Scientist: The target is the two-component system OmpR family response regulator/two-component system response regulator HydG, from Alphaproteobacteria.

Target sequence: MTRRILIVEDETILMMVVAMAFEDHGFEVVTAPNGRRGLEAARTASIDAIVTDYMMPGLDGLEMLQALREEGVNTPAIMITAIPQDQLGLQGKPPFDRYMTKPYDEEQLVTTVKTMLDG

Starting minibinder: MSREEKIKLVRKMIKILIRYLKKGDIKSKKYIRRFLRYLKKNFSKKDVYIFAMENNSPESKKLYRSYLKLQ

This is the structural model for those sequences.
Amino acid sequence: MTRRILIVEDETILMMVVAMAFEDHGFEVVTAPNGRRGLEAARTASIDAIVTDYMMPGLDGLEMLQALREEGVNTPAIMITAIPQDQLGLQGKPPFDRYMTKPYDEEQLVTTVKTMLDG
Amino acid sequence: MSREEKIKLVRKMIKILIRYLKKGDIKSKKYIRRFLRYLKKNFSKKDVYIFAMENNSPESKKLYRSYLKLQ
Repeated sequence: MTRRILIVEDETILMMVVAMAFEDHGFEVVTAPNGRRGLEAARTASIDAIVTDYMMPGLDGLEMLQALREEGVNTPAIMITAIPQDQLGLQGKPPFDRYMTKPYDEEQLVTTVKTMLDG
Repeated sequence: MSREEKIKLVRKMIKILIRYLKKGDIKSKKYIRRFLRYLKKNFSKKDVYIFAMENNSPESKKLYRSYLKLQ
């Protein structure tokens, strides 16, 4: 059974590089260019994991994941940020299962998602 | 995203597409038109020529010819 990854990323060239890395590793990929479209995709598509950037105009990655958790959608998620996790100011349990700081290698990202799904 | 970071990703994308084209991998078709439009929007024709010729391969030259046909 092929696992489906939702990639939420507003920078087109980065989204393409990341999407191709996941496809090269046997995943199906759905892309969303912003948090609103990511929220819609996560609600309506069969998504096995979410990869989201934090800093996006409009609905950001954190807000998107918080909205999903409030709706009972618990799809495993990794959030990507330039900000160290302890500086996010989160209260209680974060809405993501993993986080990764920029800069990152897209192969490292694929590996992290695999461990998130297999663990 | 800085221009330098965009250039690094463009170079990486070209190498990925060359690899897929050499293998005849259909996945390259999914991204080629979108990538060529990204190049037209974000870079000069001179920059795109340089990107294509850096790899010195038939596949990168084919990508450049496809770029020239894009409206």

Colleague: All structures and binding effects discussed here are predicted by computation rather than measured in a laboratory.

Scientist: What happens when the starting binder takes L9Q, R34M and N55D?

Colleague: It is predicted to bind far worse, with no reliable placement on the target. Binder Leu9 lay against target Ile13, Leu14 and Val17, and binder Arg34 against target Met16, while Asn55 had no steady partner. Polar glutamine probably suits that greasy patch poorly, though the mutations aren't separated. The start remains the incumbent, our best design so far.

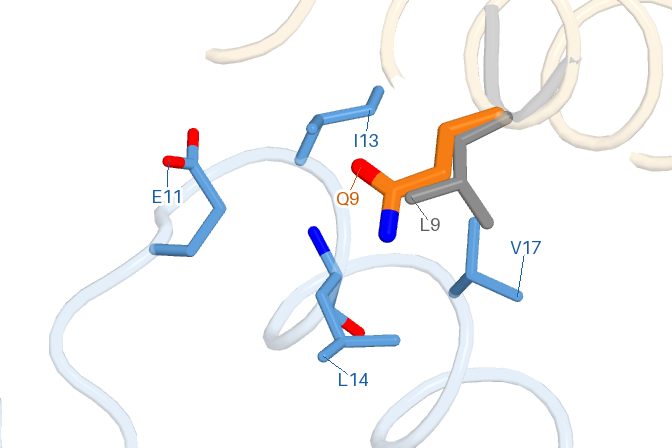
L9Q is overlaid on the earlier pose near target Glu11, Ile13, Leu14 and Val17, with the old side chain gray, the new one orange and target residues blue. In every panel, a dashed line is a polar contact in that particular model; the text follows the consensus of the predictions, so the two can differ.

Scientist: How about M13A with K27T?

Colleague: That pair is predicted to diminish binding. Binder Met13, in helix 1, covered target Ile13, Met16, Val17 and Met20, a surface alanine hardly reaches. In helix 2, Thr27 rests on target Glu23 but loses lysine's hydrogen bond to that residue's backbone and its salt bridge to target Asp24. A new hydrogen bond from binder Tyr20 to the target's Met20 backbone apparently can't compensate.

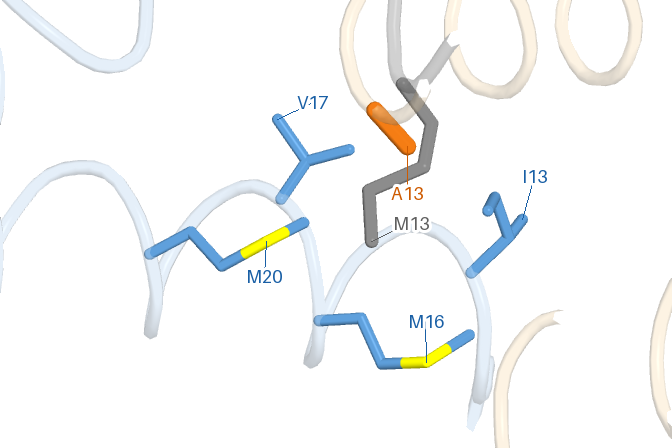
M13A is shown with target Ile13, Met16, Val17 and Met20.

Scientist: What do L9Y and Y38F do?

Colleague: Together they are predicted to be very harmful. Tyr9 keeps leucine's partners, target Ile13, Leu14 and Val17. Phe38, lacking the hydroxyl, keeps target Ile13 but loses Thr12, and binder Lys27 loses its salt bridge to target Asp24. These modest changes don't fully explain so large a drop.

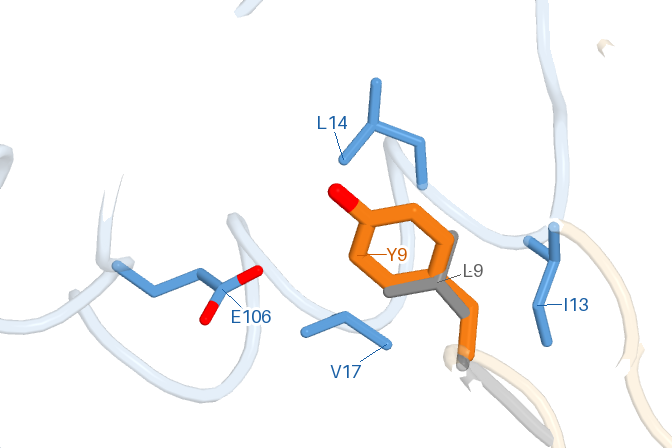
L9Y is shown with target Ile13, Leu14, Val17 and Glu106.

Scientist: And a design with M1T, Y31N and Y38R?

Colleague: It is predicted to bind much worse, and its position is uncertain. Binder Tyr31 spanned target Met16, Ala19, Met20 and Glu23, hydrogen bonding to the last. Binder Met1 touched target Glu11 and Leu14, and Tyr38 touched target Thr12 and Ile13. Polar or charged replacements plausibly remove too much nonpolar packing.

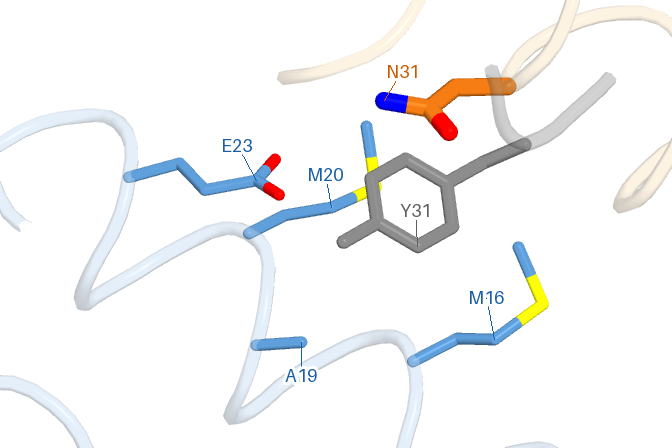
Y31N appears beside target Met16, Ala19, Met20 and Glu23.

Scientist: What about M1R, L9I and M13Y?

Colleague: They are predicted to diminish binding sharply, leaving no trustworthy arrangement of the complex. The original residues covered a largely hydrophobic stretch from target Glu11 to Met20. Isoleucine and tyrosine can pack against such surfaces, so the trouble may be their shape, or the charge arginine adds.

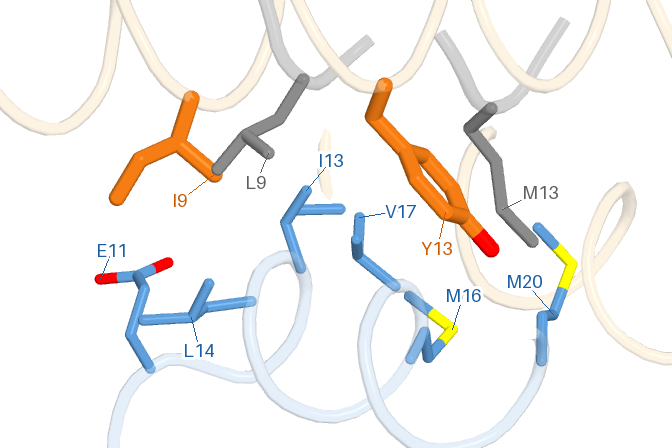
M13Y and L9I are shown with target Glu11, Ile13, Leu14, Met16, Val17 and Met20.

Scientist: How does K12N with R19D fare?

Colleague: This design is predicted to bind far worse, with no convincing docking. In helix 1, Lys12 formed a salt bridge with target Glu106, and Arg19 with target Asp24. Asparagine removes one positive charge and aspartate reverses the other, probably turning attraction into repulsion.

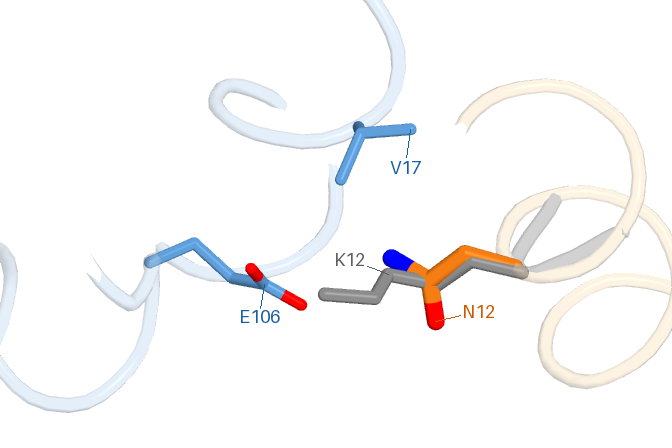
K12N is overlaid on the earlier pose near target Val17 and Glu106.

Scientist: What comes of K6R and Y31H?

Colleague: The pair is predicted to be harmless, binding about as well, so the incumbent stays. Lys6 only grazed target Glu11, whereas Arg6 forms a salt bridge with it. The smaller His31 keeps target Met20 and the hydrogen bond to Glu23 but gives up Met16 and Ala19. Binder Tyr38 picks up target Met16, while binder Lys27 and Lys30 lose their salt bridges. Gains and losses may cancel.

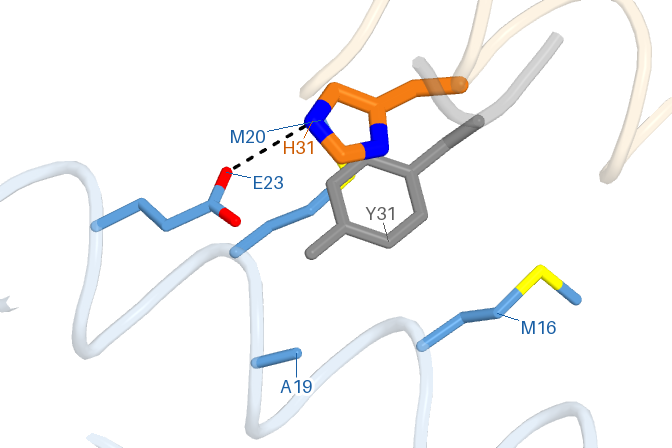
Y31H is shown with target Met16, Ala19, Met20 and Glu23.

Scientist: And R19F, K30R and Y38L?

Colleague: Those mutations are predicted to be very harmful, and the new contacts can't be read reliably. Phenylalanine cannot replace Arg19's salt bridge to target Asp24, and leucine has less reach than Tyr38 had toward target Thr12 and Ile13. K30R preserves the charge that paired with target Glu23, making it a less likely culprit.

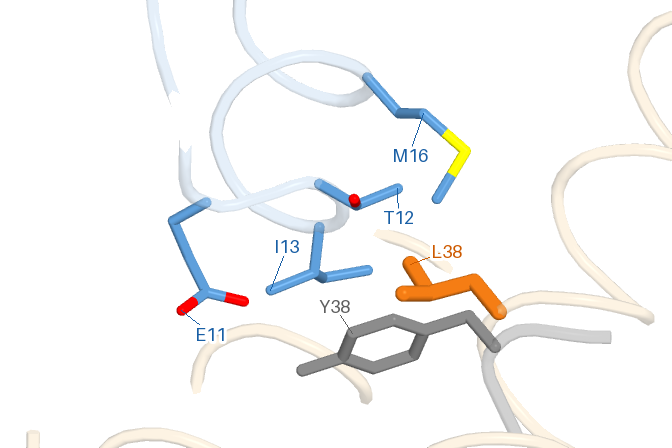
Y38L is overlaid on the earlier pose near target Glu11, Thr12, Ile13 and Met16.

Scientist: What about M1K, K27T and Y31N?

Colleague: The design is predicted to bind much worse. Lys1 keeps methionine's contacts but brings a positive charge near target Lys102. Thr27 lets go of target Glu23 and Asp24, and binder Lys30 loses its salt bridge. Asn31 retains the same reduced contacts histidine did, so the difference from that design may lie partly at positions 1 and 27, or in lacking Arg6.

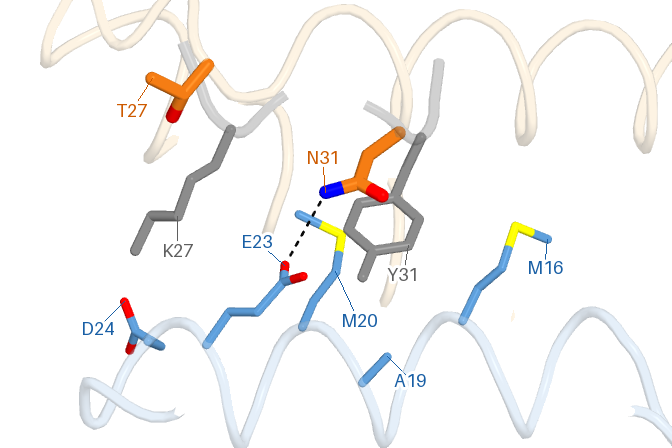
Y31N and K27T appear with target Met16, Ala19, Met20, Glu23 and Asp24.

Scientist: How do I26P, Y31W and S66M fare?

Colleague: They are predicted to boost binding, and all three carry forward in a new incumbent. Like tyrosine, Trp31 lies across target Met16, Ala19, Met20 and Glu23 and hydrogen bonds to the glutamate. Binder Tyr38 gains contact with target Met16 as Arg34 loses it. Tryptophan's broader ring may cover the methionines more fully. Binder positions 26 and 66 have no steady target contact before or after, but could contribute through the fold.

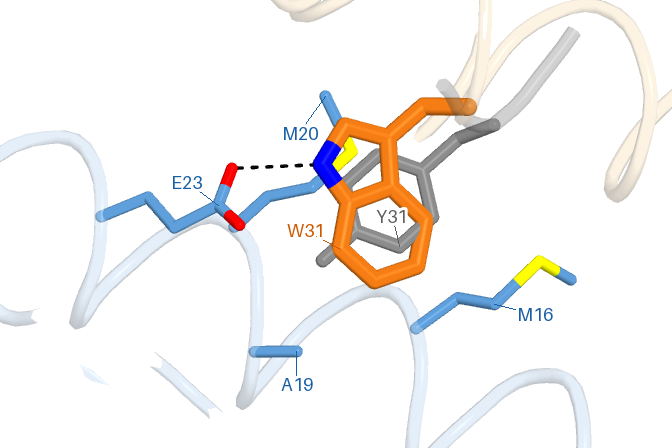
Y31W is shown with target Met16, Ala19, Met20 and Glu23.

Scientist: What do M13A and K27T do on this incumbent?

Colleague: Again the design is predicted to bind worse. Ala13 only brushes target Ile13, Val17 and Met20, where methionine packed, and Thr27 scarcely reaches target Glu23, where lysine rested. Binder Tyr20 again gains a hydrogen bond to the target's Met20 backbone, seemingly too little to offset two shortened side chains.

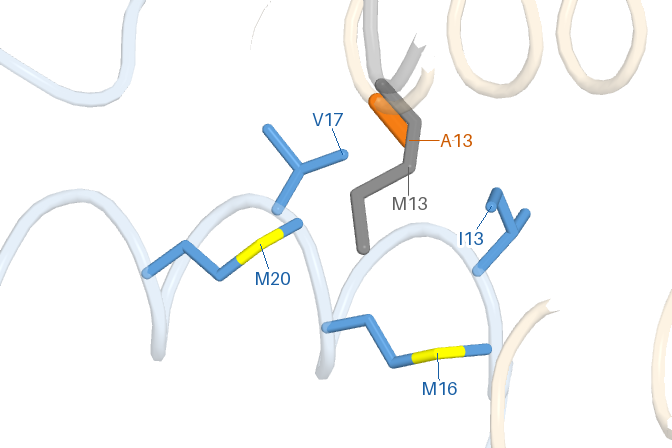
M13A appears beside target Ile13, Met16, Val17 and Met20.

Scientist: And L9F, R19L and K30M?

Colleague: This combination is predicted to diminish binding greatly, with no dependable placement. Neutral replacements forfeit the salt bridges from Arg19 to target Asp24 and from Lys30 to target Glu23. Phenylalanine may also crowd the spot where Leu9 met target Ile13, Leu14 and Val17.

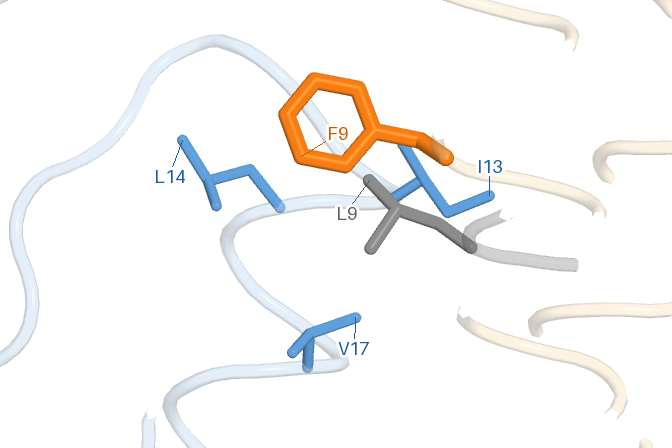
L9F is shown with target Ile13, Leu14 and Val17.

Scientist: What about L17A with R19W?

Colleague: That pair is predicted to be very harmful, leaving the binding geometry unresolved. Binder Leu17 rested on target Met20, and Arg19 paired with target Asp24. Alanine is probably too short for the first role, and tryptophan lacks the charge for the second.

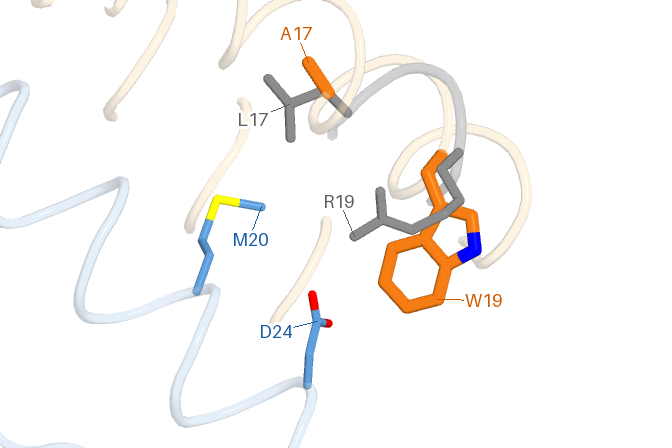
R19W and L17A are overlaid on the earlier pose near target Met20 and Asp24.

Scientist: How does a design with M1T, L9K and K12R do?

Colleague: It is predicted to bind far worse and finds no clear seat on the target. Lysine puts a charge where Leu9 met hydrophobic side chains, a likely cost. Threonine may also lose Met1's contact with target Glu11 and Leu14. Arg12 could in principle still pair with target Glu106, as lysine did.

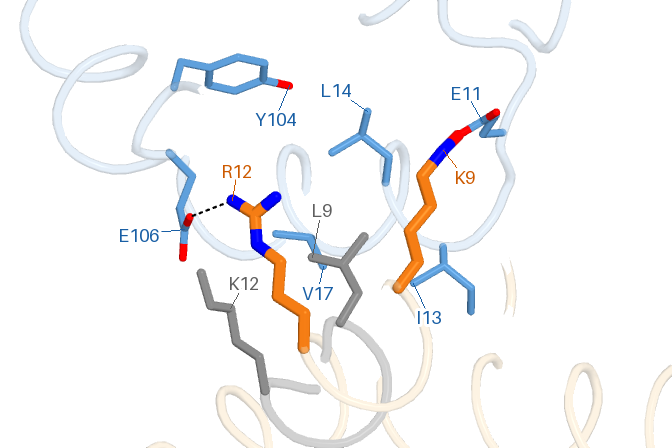
L9K and K12R appear with target Glu11, Ile13, Leu14, Val17, Tyr104 and Glu106.

Scientist: What happens with K6T and F35L?

Colleague: They are predicted to diminish binding sharply, and no reliable complex emerges. Binder Lys6 only skimmed target Glu11 and Ile13, whereas Phe35 pressed against target Ile13 and Met16. Losing the aromatic ring therefore seems the likelier cause, even though leucine is also hydrophobic.

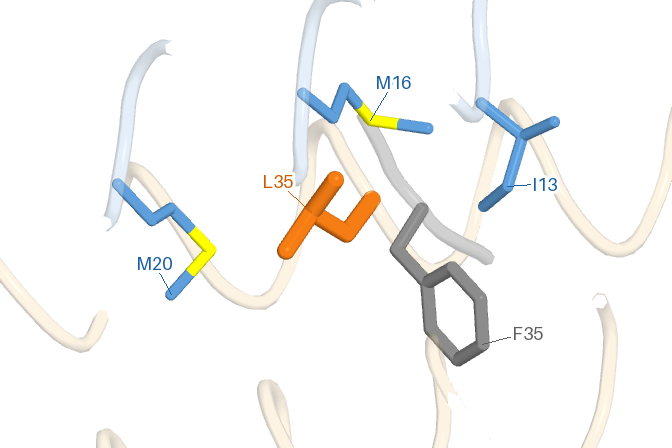
F35L is overlaid on the earlier pose near target Ile13, Met16 and Met20.

Scientist: And L9Y with M13A?

Colleague: This design is predicted to bind better and becomes the incumbent. Tyr9 covers target Ile13, Leu14 and Val17, as leucine did, while Ala13 gives up most of methionine's packing. Binder Arg34 regains target Met16, and binder Leu17 eases off target Met20.

Scientist: Each appeared in poorer designs. Why would they work together?

Colleague: The contacts alone don't say. Binder positions 9 and 13 sit one helical turn apart, so alanine may make room for a ring that methionine would crowd. That fits the poor results for Tyr9 and Phe9 beside Met13, and for Ala13 beside Leu9. It remains an inference, since those designs carried other mutations too.

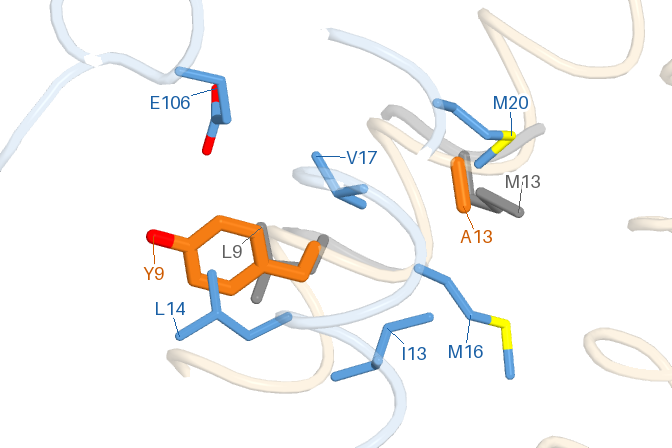
L9Y and M13A are shown with target Ile13, Leu14, Met16, Val17, Met20 and Glu106.

Scientist: What do L17Y, R19A and Y20Q do?

Colleague: Together they are predicted to be very harmful, with the binder's placement in doubt. Alanine removes Arg19's salt bridge to target Asp24. Binder Tyr20 lay against target Met20 and hydrogen bonded to Asp24, and glutamine can offer such a bond but no ring. Tyrosine also adds bulk where Leu17 lightly touched target Met20.

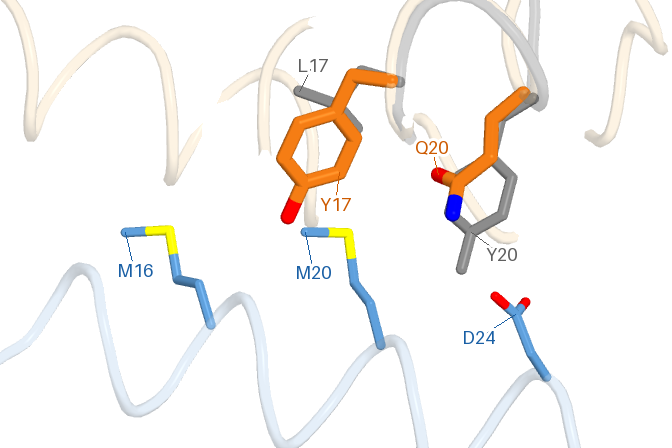
Y20Q and L17Y are overlaid on the earlier pose near target Met16, Met20 and Asp24.

Scientist: How about K27N and Y38S?

Colleague: The design is predicted to bind much worse. Asn27 hydrogen bonds to target Glu23 but lacks lysine's salt bridge to Asp24. Ser38 still touches target Thr12 and Ile13, but loses Met16 and tyrosine's hydrogen bond to Glu11. Binder Tyr9 also slips off target Ile13. New contacts from binder Leu17 to target Met20 and binder Arg34 to target Thr31 apparently can't replace the lost reach and charge.

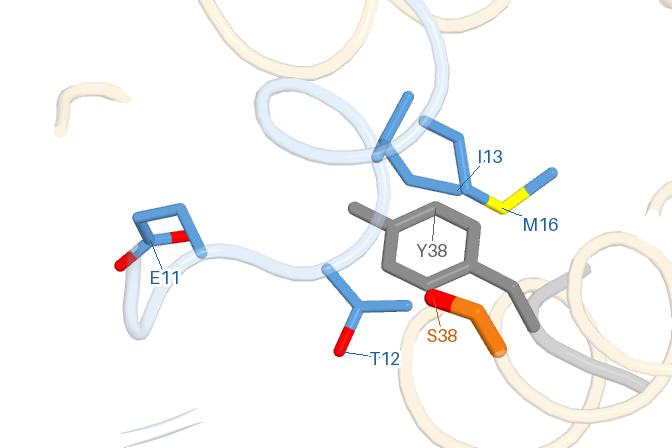
Y38S is shown with target Glu11, Thr12, Ile13 and Met16.

Scientist: And R19E, Y20I and R34A?

Colleague: These are predicted to diminish binding greatly, without a credible bound arrangement. Glutamate probably repels target Asp24, which Arg19 attracted. Isoleucine cannot make Tyr20's hydrogen bond to that aspartate, and alanine removes most of the side chain that Arg34 laid on target Met16.

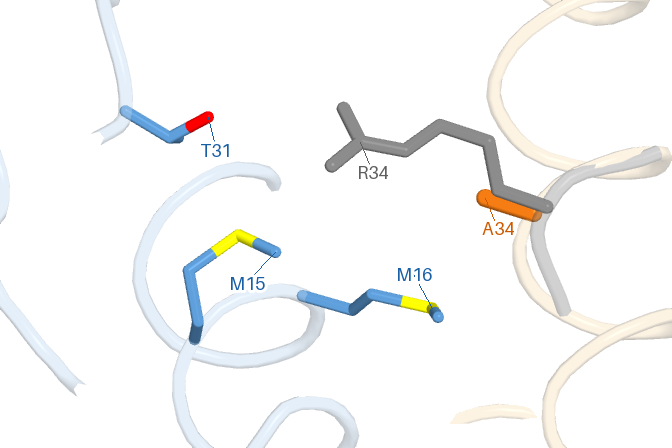
R34A is overlaid on the earlier pose near target Met15, Met16 and Thr31.

Scientist: Which design is best overall?

Colleague: The one carrying L9Y, M13A, I26P, Y31W and S66M. It is predicted to bind better than the start, with a confidently modelled interface.

Final sequence: MSREEKIKYVRKAIKILIRYLKKGDPKSKKWIRRFLRYLKKNFSKKDVYIFAMENNSPESKKLYRMYLKLQ

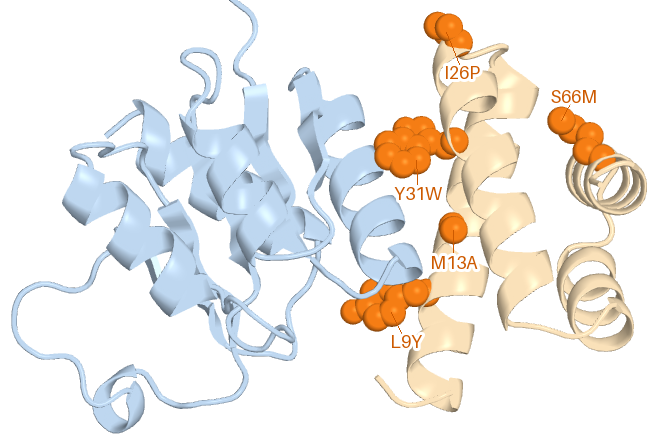
The whole final complex shows the target in pale blue and the binder in pale orange, with side chains that differ from the start as orange spheres.

Scientist: So what does this target want from a binder?

Colleague: The predictions favor covering target Ile13, Leu14, Met16, Val17 and Met20 with well-fitted nonpolar surfaces. On the binder, that means Tyr9 paired with a small Ala13, a broad hydrogen-bonding ring such as Trp31, and aromatic residues at 20, 35 and 38. Around that patch they favor positive charges: binder Lys12 for target Glu106, Arg19 and Lys27 for target Asp24, and Lys30 for target Glu23.

Mutations always came in groups, so individual roles are inferred. Still, every design that replaces Arg19 is predicted to bind far worse. The predictions also argue against glutamine or lysine at binder position 9, bulky side chains at both 9 and 13, and shortening the residues at 27, 35 or 38.